# Tuning an antibody against an archaeal RNase P protein

A tryptophan on a beta strand, with helices nearby, is the landmark of this site on ribonuclease P protein component 2 from Methanococcus maripaludis. Both chains of the starting antibody Fv touch it. Every structure and outcome here reflects a computed view of the interface, not an experiment.

Target: MLKTLPPTLREKKRYVALEIIYEMELSQKDVISVVRNALLNYSGVLGCSRTNPWLIDYGHPYGILRISREEVDTLRSSLSLMGEHKKKPINIRIIGISNSVKHIREKFLHVPHEPYYKVIQKLKRKGPKK

Starting Fv: VH: QVQLQESGPGLVKPSETLSLTCTVSGFSVTDDDLHWVRQAPGKGLEWLGVILDGGITFYNTPFTSRLTISVDTSKNQFSLKLSSVTAADTAVYYCARHDDDGDFHWGQGTLVTVSS VL: EIVLTQSPDFQSVTPKEKVTITCRASQSVKVFLHWYQQKPDQSPKLLIKHASILVSGIPSRFSGSGSGTDFTLTINSLEAEDAATYYCQQDYVNYFTFGQGTKLEIK

The two are predicted to dock like this:
């Protein structure tokens, strides 16, 4: 008789690489608040609760969000329908999705050893727009 | 059936490290978000922090320098270490599980007294 | 820092009466506010999640309302087993705080 593998051997979470596009740098607390509000507006209280988002790494303009694996499409729809924050345009793009934080850092963010904001600052000039 | 049980010394000397373990059954420590909450005698509840899968932790601001939450997947346990304790750290300590439905499930609590 | 302030701290109540407990947040938590019951020498028990959603198995005499900064827990017809301390709790920004608690006693 074959036995089913225990549920504890199955991955239950997803990690989502985000790019925050807004006119100014948001704090980590602001980013998670915007995400939760988007989920609330799209999926209601229960949908936001089921998604259970946690911003586990953040270096403007990039972040890593952990969610329940069943709610990836909920997150995608919620972020797609969000258009403004504090009456100014905002877009939060999903760059990649994985069950592994290491995979997110390596494949989608390309920064396995450094905080993400430091890598982006190396690639961008800090001077006036040109 | 889901169960959480705190264990550890009931008495800790000032300046030492308070160390507690929560043993869980009916679910895996890798499946849900795992919290520590405390309650000083006659006082309200105080959230200490949480550990997520992969060892990712969030700590309440007053505890960021003294608190460590960790998991041992082989024993299906998670633990709390609070360094440099004082009498103000005397409390009942609860472990708790945040499940997929958004509900919290609590352990029985264990009293830790900080005294010479 | 989001501070939750409950009112009253203590209330002595006759059975069958309606009881109202309030929770005020120092800044908006939208609907991310939850209510717990704690009886003496017991662990806390979740009653209401997301301001107004009754948890399965909790008696219908309990209800919650509010959004933003002002929230209310109501017990419509108090029963003897409702003698306990009640806490509000927020998790709006992945960072939990509790109110100071409201103790209900039966006259």
């Amino acid at each position: 008789m074959l036995k089913t593998l225990p549920p504890t051997l199955r991955e239950k979470k997803r990690y989502v690489a985000l790019e925050i596009i807004y006119e100014m740098e948001l704090s980590q607390k602001d980013v998670i608040s915007v995400v939760r509000n988007a989920l609330l507006n799209y999926s209601g209280v229960l949908g936001c609760s089921r998604t259970n988002p946690w911003l586990i790494d953040y270096g403007h303009p990039y972040g890593i969000l952990r969610i329940s694996r069943e709610e990836v499409d909920t997150l995608r729809s919620s972020l797609s329908l969000m258009g403004e924050h504090k009456k100014k345009p905002i877009n939060i793009r999903i760059i990649g999705i994985s069950n592994s934080v290491k995979h997110i850092r390596e494949k989608f963010l390309h920064v396995p050893h450094e905080p993400y904001y430091k890598v982006i600052q190396k690639l961008k000039r800090k001077g006036p727009k040109k | 059936q889901v169960q959480l049980q705190e264990s550890g010394p009931g008495l800790v000397k000032p300046s030492e490290t308070l160390s507690l373990t929560c043993t869980v059954s009916g679910f895996s420590v890798t499946d849900d978000d795992l919290h520590w909450v405390r309650q000083a005698p006659g006082k309200g509840l105080e959230w200490l922090g949480v550990i997520l899968d992969g060892g990712i932790t969030f700590y309440n601001t007053p505890f960021t320098s003294r608190l460590t939450i960790s998991v041992d997947t082989s024993k299906n346990q998670f633990s709390l270490k609070l360094s440099s304790v004082t009498a103000a750290d005397t409390a009942v300590y609860y472990c708790a599980r945040h499940d997929d439905d958004g509900d919290f499930h609590w352990g029985q609590g264990t009293l830790v007294t900080v005294s010479s | 820092e989001i501070v939750l302030t409950q009112s009253p701290d203590f209330q002595s109540v006759t059975p069958k009466e309606k009881v109202t407990i309030t929770c005020r947040a120092s800044q908006s938590v939208k609907v991310f506010l939850h209510w717990y019951q704690q009886k003496p020498d017991q662990s806390p028990k979740l009653l209401i999640k997301h301001a107004s959603i009754l948890v399965s198995g909790i008696p219908s005499r309990f209800s919650g309302s509010g959004s933003g900064t002002d929230f209310t827990l109501t017990i419509n017809s108090l029963e003897a087993e409702d003698a306990a301390t009640y806490y509000c709790q927020q998790d709006y920004v992945n960072y939990f705080t509790f109110g100071q608690g409201t103790k209900l006693e039966i006259k």

Antibody residues are marked heavy or light, and all others belong to the target. Numbering is sequential along each chain. The template is the best design so far.

## Variant 1

Heavy F58N, heavy G102D and light N94E replace two neighbors of Trp54 and a glycine grazing Ser49. The combination is computed to be unfavorable and is dropped. In a shifted pose, heavy Asn58 has no lasting partner, while light Glu94 pairs with Lys29. Losing cover over Trp54 may be the cost.

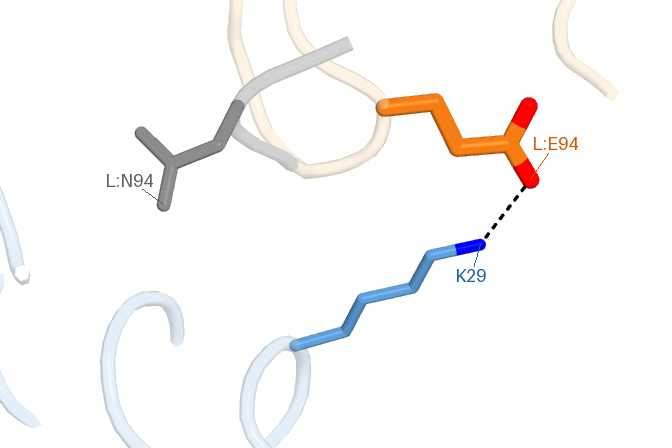
Light N94E near target Lys29, old binder overlaid on the new pose, with the old side chain gray, the new orange and the target blue. Only one of the repeated predictions is pictured each time, with dashes for its possible hydrogen bonds; the text goes by what most predictions agree on, which may be fewer bonds.

## Variant 2

Heavy F58L and G102N join light Y95R and F96Y. Of the old residues, only heavy Phe58 makes firm contact, with Trp54 and Ile56. The result is computed to be neutral, so the template stays. Heavy Leu58 keeps Trp54 and heavy Asn102 hydrogen-bonds to Ser49, perhaps offsetting bonds lost by heavy Asp33.

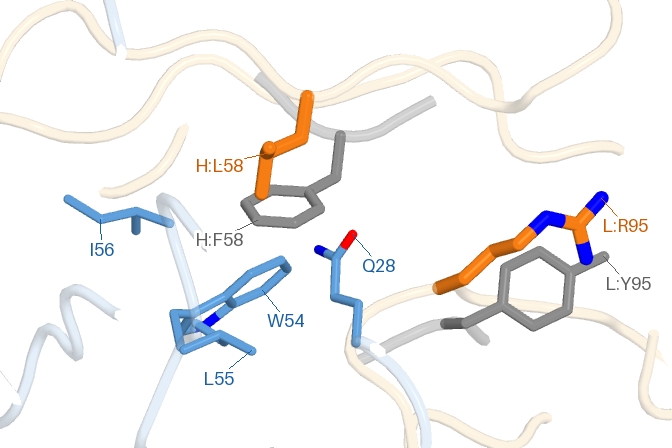
Heavy F58L and light Y95R with target Gln28, Trp54, Leu55 and Ile56.

## Variant 3

Light N94W enlarges a small residue lying against Trp54. This replacement is computed to be unfavorable and is discarded. The antibody can no longer be placed reliably, possibly because an indole is too bulky here.

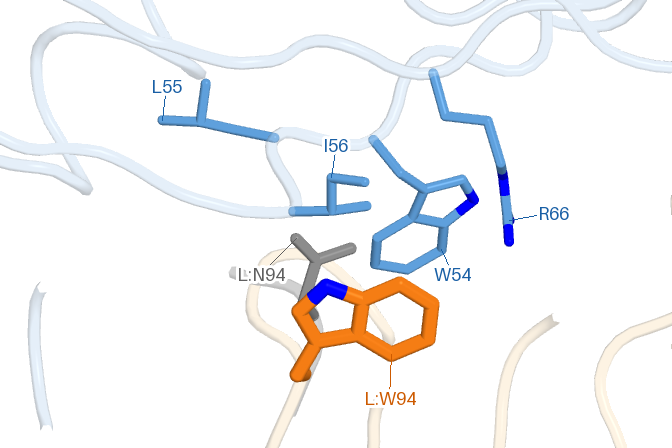
Light N94W, overlaid near target Trp54, Leu55, Ile56 and Arg66.

## Variant 4

Heavy D33L, V50M and F58E alter three Trp54 partners, while light F32E removes a ring from Arg36 and Cys48. Little computed difference results, and the template stands. The pose moves, heavy Leu33 trades the Arg66 salt bridge for packing, and light Glu32 gains a bridge to Arg36, plausibly an even exchange.

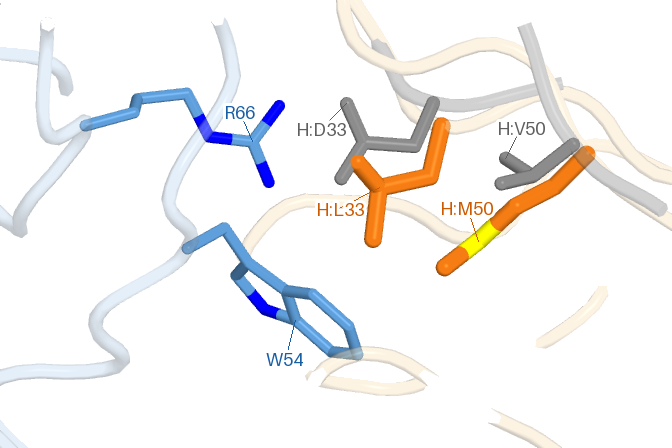
Heavy D33L and V50M, overlaid near target Trp54 and Arg66.

## Variant 5

Light N94D adds charge beside Trp54 without changing size. It is computed to be neutral and is not adopted. The aspartate still meets Trp54 and hydrogen-bonds to Gln28, so it seems an adequate mimic of asparagine.

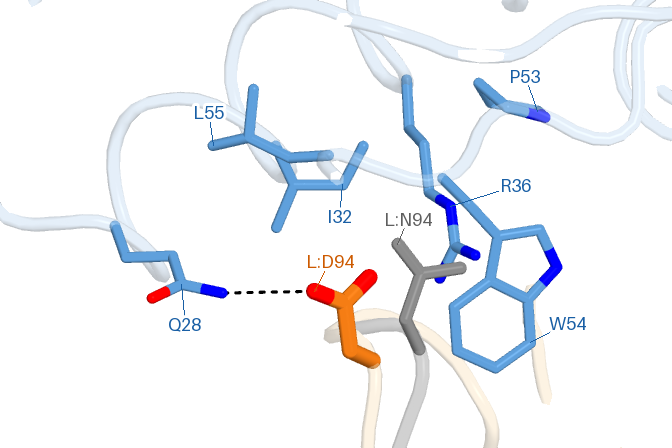
Light N94D with target Gln28, Ile32, Trp54 and Leu55.

## Variant 6

Heavy F58N takes the ring off Trp54 and Ile56, light K30Q replaces a lysine brushing Asn37, and light H50I replaces a histidine against Val45 and Ser49. The prediction is level with the template, which remains. As the pose shifts, light Gln30 engages Ser33, Asn37 and Leu40, perhaps compensating for thinner Trp54 contact.

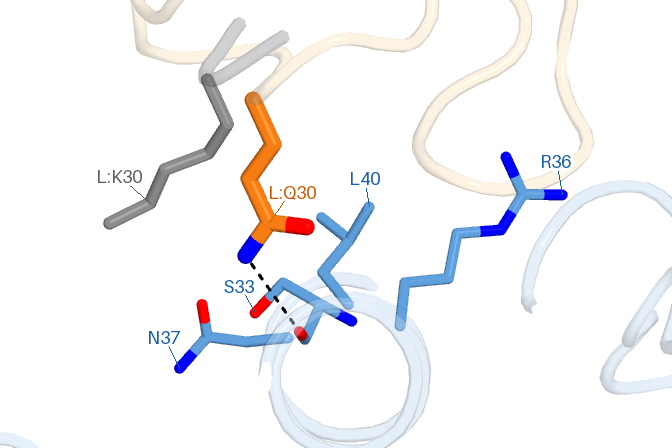
Light K30Q with target Ser33, Arg36, Asn37 and Leu40.

## Variant 7

Light N94Q lengthens the amide beside Trp54 by one methylene. This is computed to be strongly favorable and becomes the template. Light Gln94 nestles against Ile32, Trp54 and Leu55 and hydrogen-bonds to the Leu55 backbone. The extra reach probably lets a slim, uncharged side chain fill the space between helix and strand.

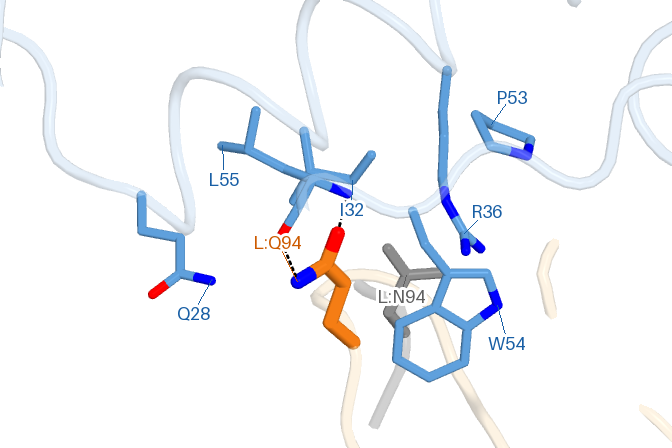
Light N94Q with target Gln28, Ile32, Trp54 and Leu55.

## Variant 8

Light I53T shrinks a hydrophobic residue resting on Val45 and Leu46. The computed effect is negligible, and isoleucine stays. Threonine only skims Val45, suggesting that this patch contributes little or that new heavy Thr30 contacts compensate.

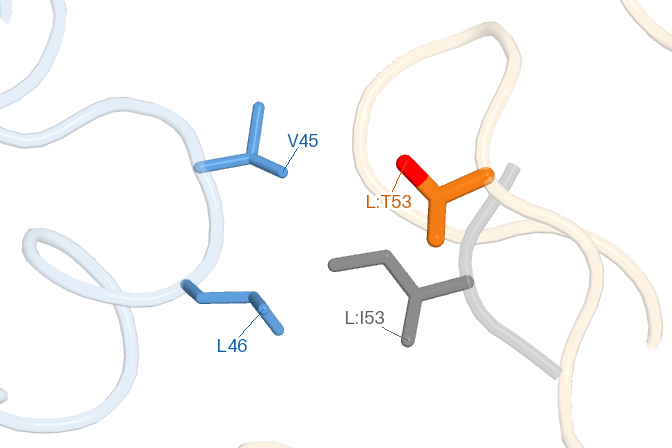
Light I53T with target Val45 and Leu46.

## Variant 9

Heavy D53P removes an aspartate bonded to Tyr15 and Arg66, light K30R changes the lysine near Asn37, and light Q94D shortens the partner of Ile32, Trp54 and Leu55. Together they are computed to be strongly unfavorable, and none is kept. No trustworthy pose emerges. Losing either anchoring side chain could be responsible, as could proline's backbone constraint.

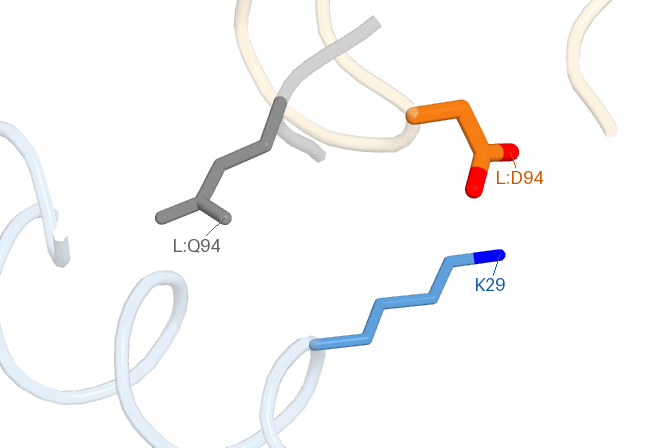
Light Q94D, overlaid near target Lys29.

## Variant 10

Heavy I56L, heavy F58N and light V93L change residues touching Ile56, Trp54 and Lys29, respectively. Computed to be strongly favorable, the trio becomes the template. In a shifted pose, heavy Leu56 spans Gln28, Ile56 and Tyr117, light Leu93 adds Ser33, and heavy Asn58 hardly reaches Gln28. Broader leucine packing is a plausible cause, though no replacement is isolated.

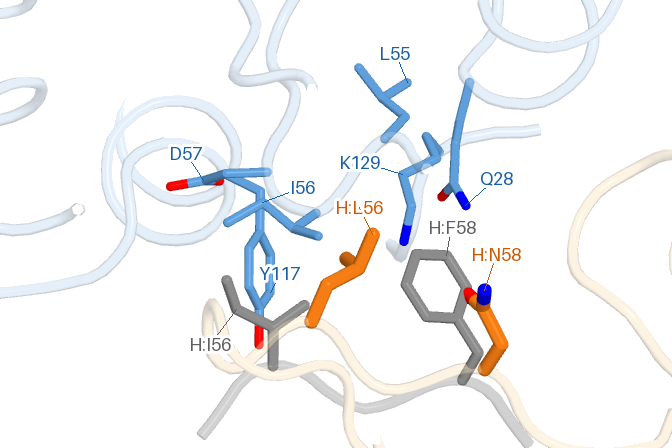
Heavy I56L and F58N, overlaid near target Gln28, Ile56 and Tyr117.

## Variant 11

Heavy N58S trims the asparagine at the fringe of Gln28. The variant is computed to be neutral, leaving the template alone. Serine finds no regular partner, so the amide apparently contributes little.

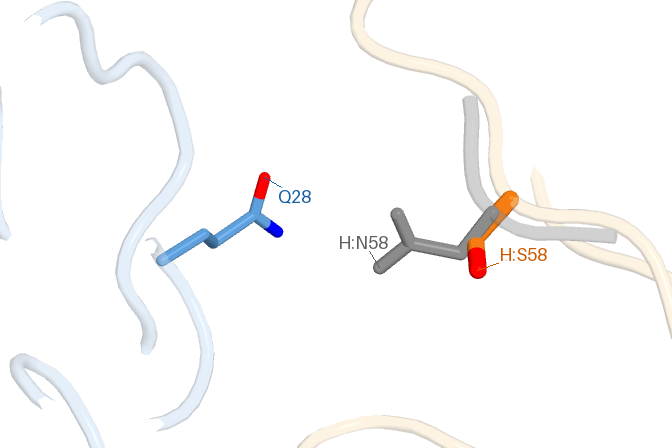
Heavy N58S with target Gln28.

## Variant 12

Light H50K replaces a histidine hydrogen-bonded to Ser49. The prediction hardly moves, and histidine is retained. Lysine only brushes Val45 and Ser49; fresh heavy-chain contacts with Leu5 may make up the difference.

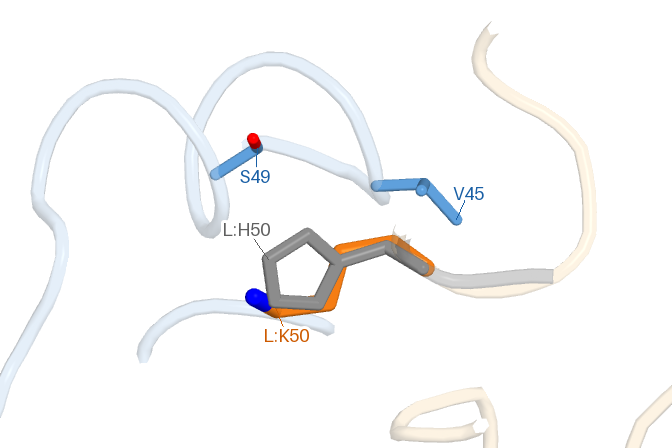
Light H50K with target Val45 and Ser49.

## Variant 13

Heavy G54I adds a side chain where the backbone hydrogen-bonds to Arg105. It too is computed to be neutral and is left behind. That bond survives, but the hydrocarbon gains no contact, so bulk seems merely tolerated.

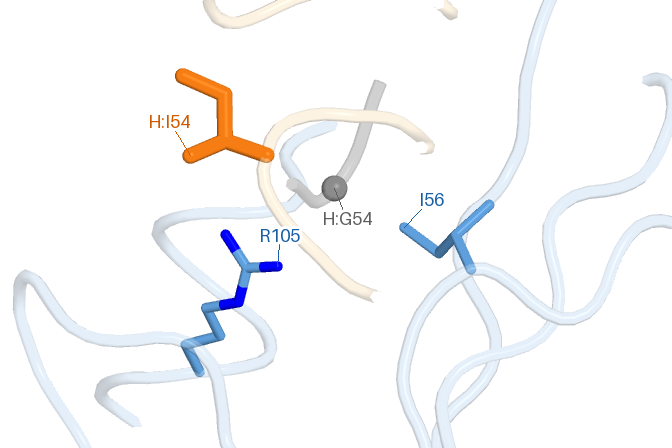
Heavy G54I with target Ile56 and Arg105.

## Variant 14

Heavy G54D and D100P change residues whose backbones bond to Arg105 and Asn52. Alongside come heavy G102S, at an unengaged position, and light F32W, whose old ring meets Arg36, Leu40 and Cys48. The set is computed to be slightly favorable and becomes the template.

Heavy Asp54 forms a salt bridge with Arg105, touches Val101 and bonds through its backbone to Tyr117. Heavy Pro100 keeps Asn52, heavy Ser102 grazes it, and light Trp32 gives up Leu40. Charge pairing may explain the gain, but the four replacements cannot be separated.

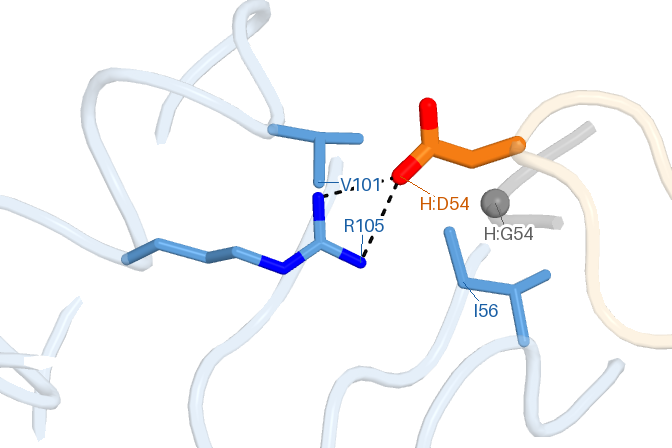
Heavy G54D with target Ile56, Val101 and Arg105.

## Variant 15

Heavy L56I, light W32F and light Q94N restore starting residues at positions whose partners include Tyr117, Arg36 and Ile32, respectively. The reversion is computed to be strongly unfavorable and is dropped. Light Asn94 keeps the Leu55 backbone bond but loses packing against Ile32 and Leu55. Heavy Ile56 leaves target Ile56 for Asp57 and Pro115, while light Phe32 retains its contacts. The first two losses are the likelier causes.

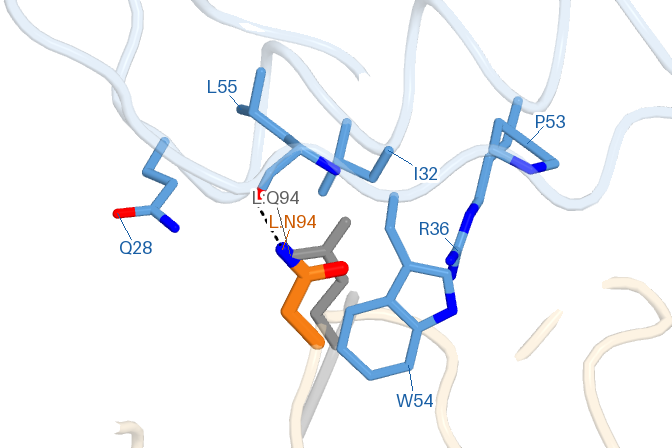
Light Q94N with target Gln28, Ile32, Trp54 and Leu55.

## What this target wants

Variant 14 is the best overall, computed to be far more favorable than the start: VH: QVQLQESGPGLVKPSETLSLTCTVSGFSVTDDDLHWVRQAPGKGLEWLGVILDDGLTNYNTPFTSRLTISVDTSKNQFSLKLSSVTAADTAVYYCARHDPDSDFHWGQGTLVTVSS VL: EIVLTQSPDFQSVTPKEKVTITCRASQSVKVWLHWYQQKPDQSPKLLIKHASILVSGIPSRFSGSGSGTDFTLTINSLEAEDAATYYCQQDYLQYFTFGQGTKLEIK

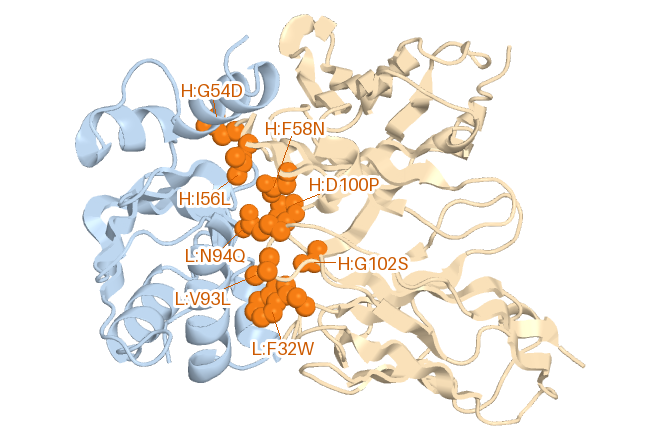
The final complex, target pale blue and antibody pale orange, with side chains differing from the start as orange spheres.

The predictions most clearly favor glutamine at light 94, long enough to meet Ile32 and Leu55 beside Trp54. They also favor leucines at heavy 56 and light 93 with a small polar residue at heavy 58, although that gain comes as a group.

In the preferred model, aspartates at heavy 33, 53 and 54 face the basic Lys13, Arg66 and Arg105, and an aromatic ring at light 32 lies along Arg36. Light 50 and 53 appear forgiving. The predictions argue against shortening light Gln94 or putting tryptophan there, while glutamate at light 94 and proline at heavy 53 are suspect only from combined replacements.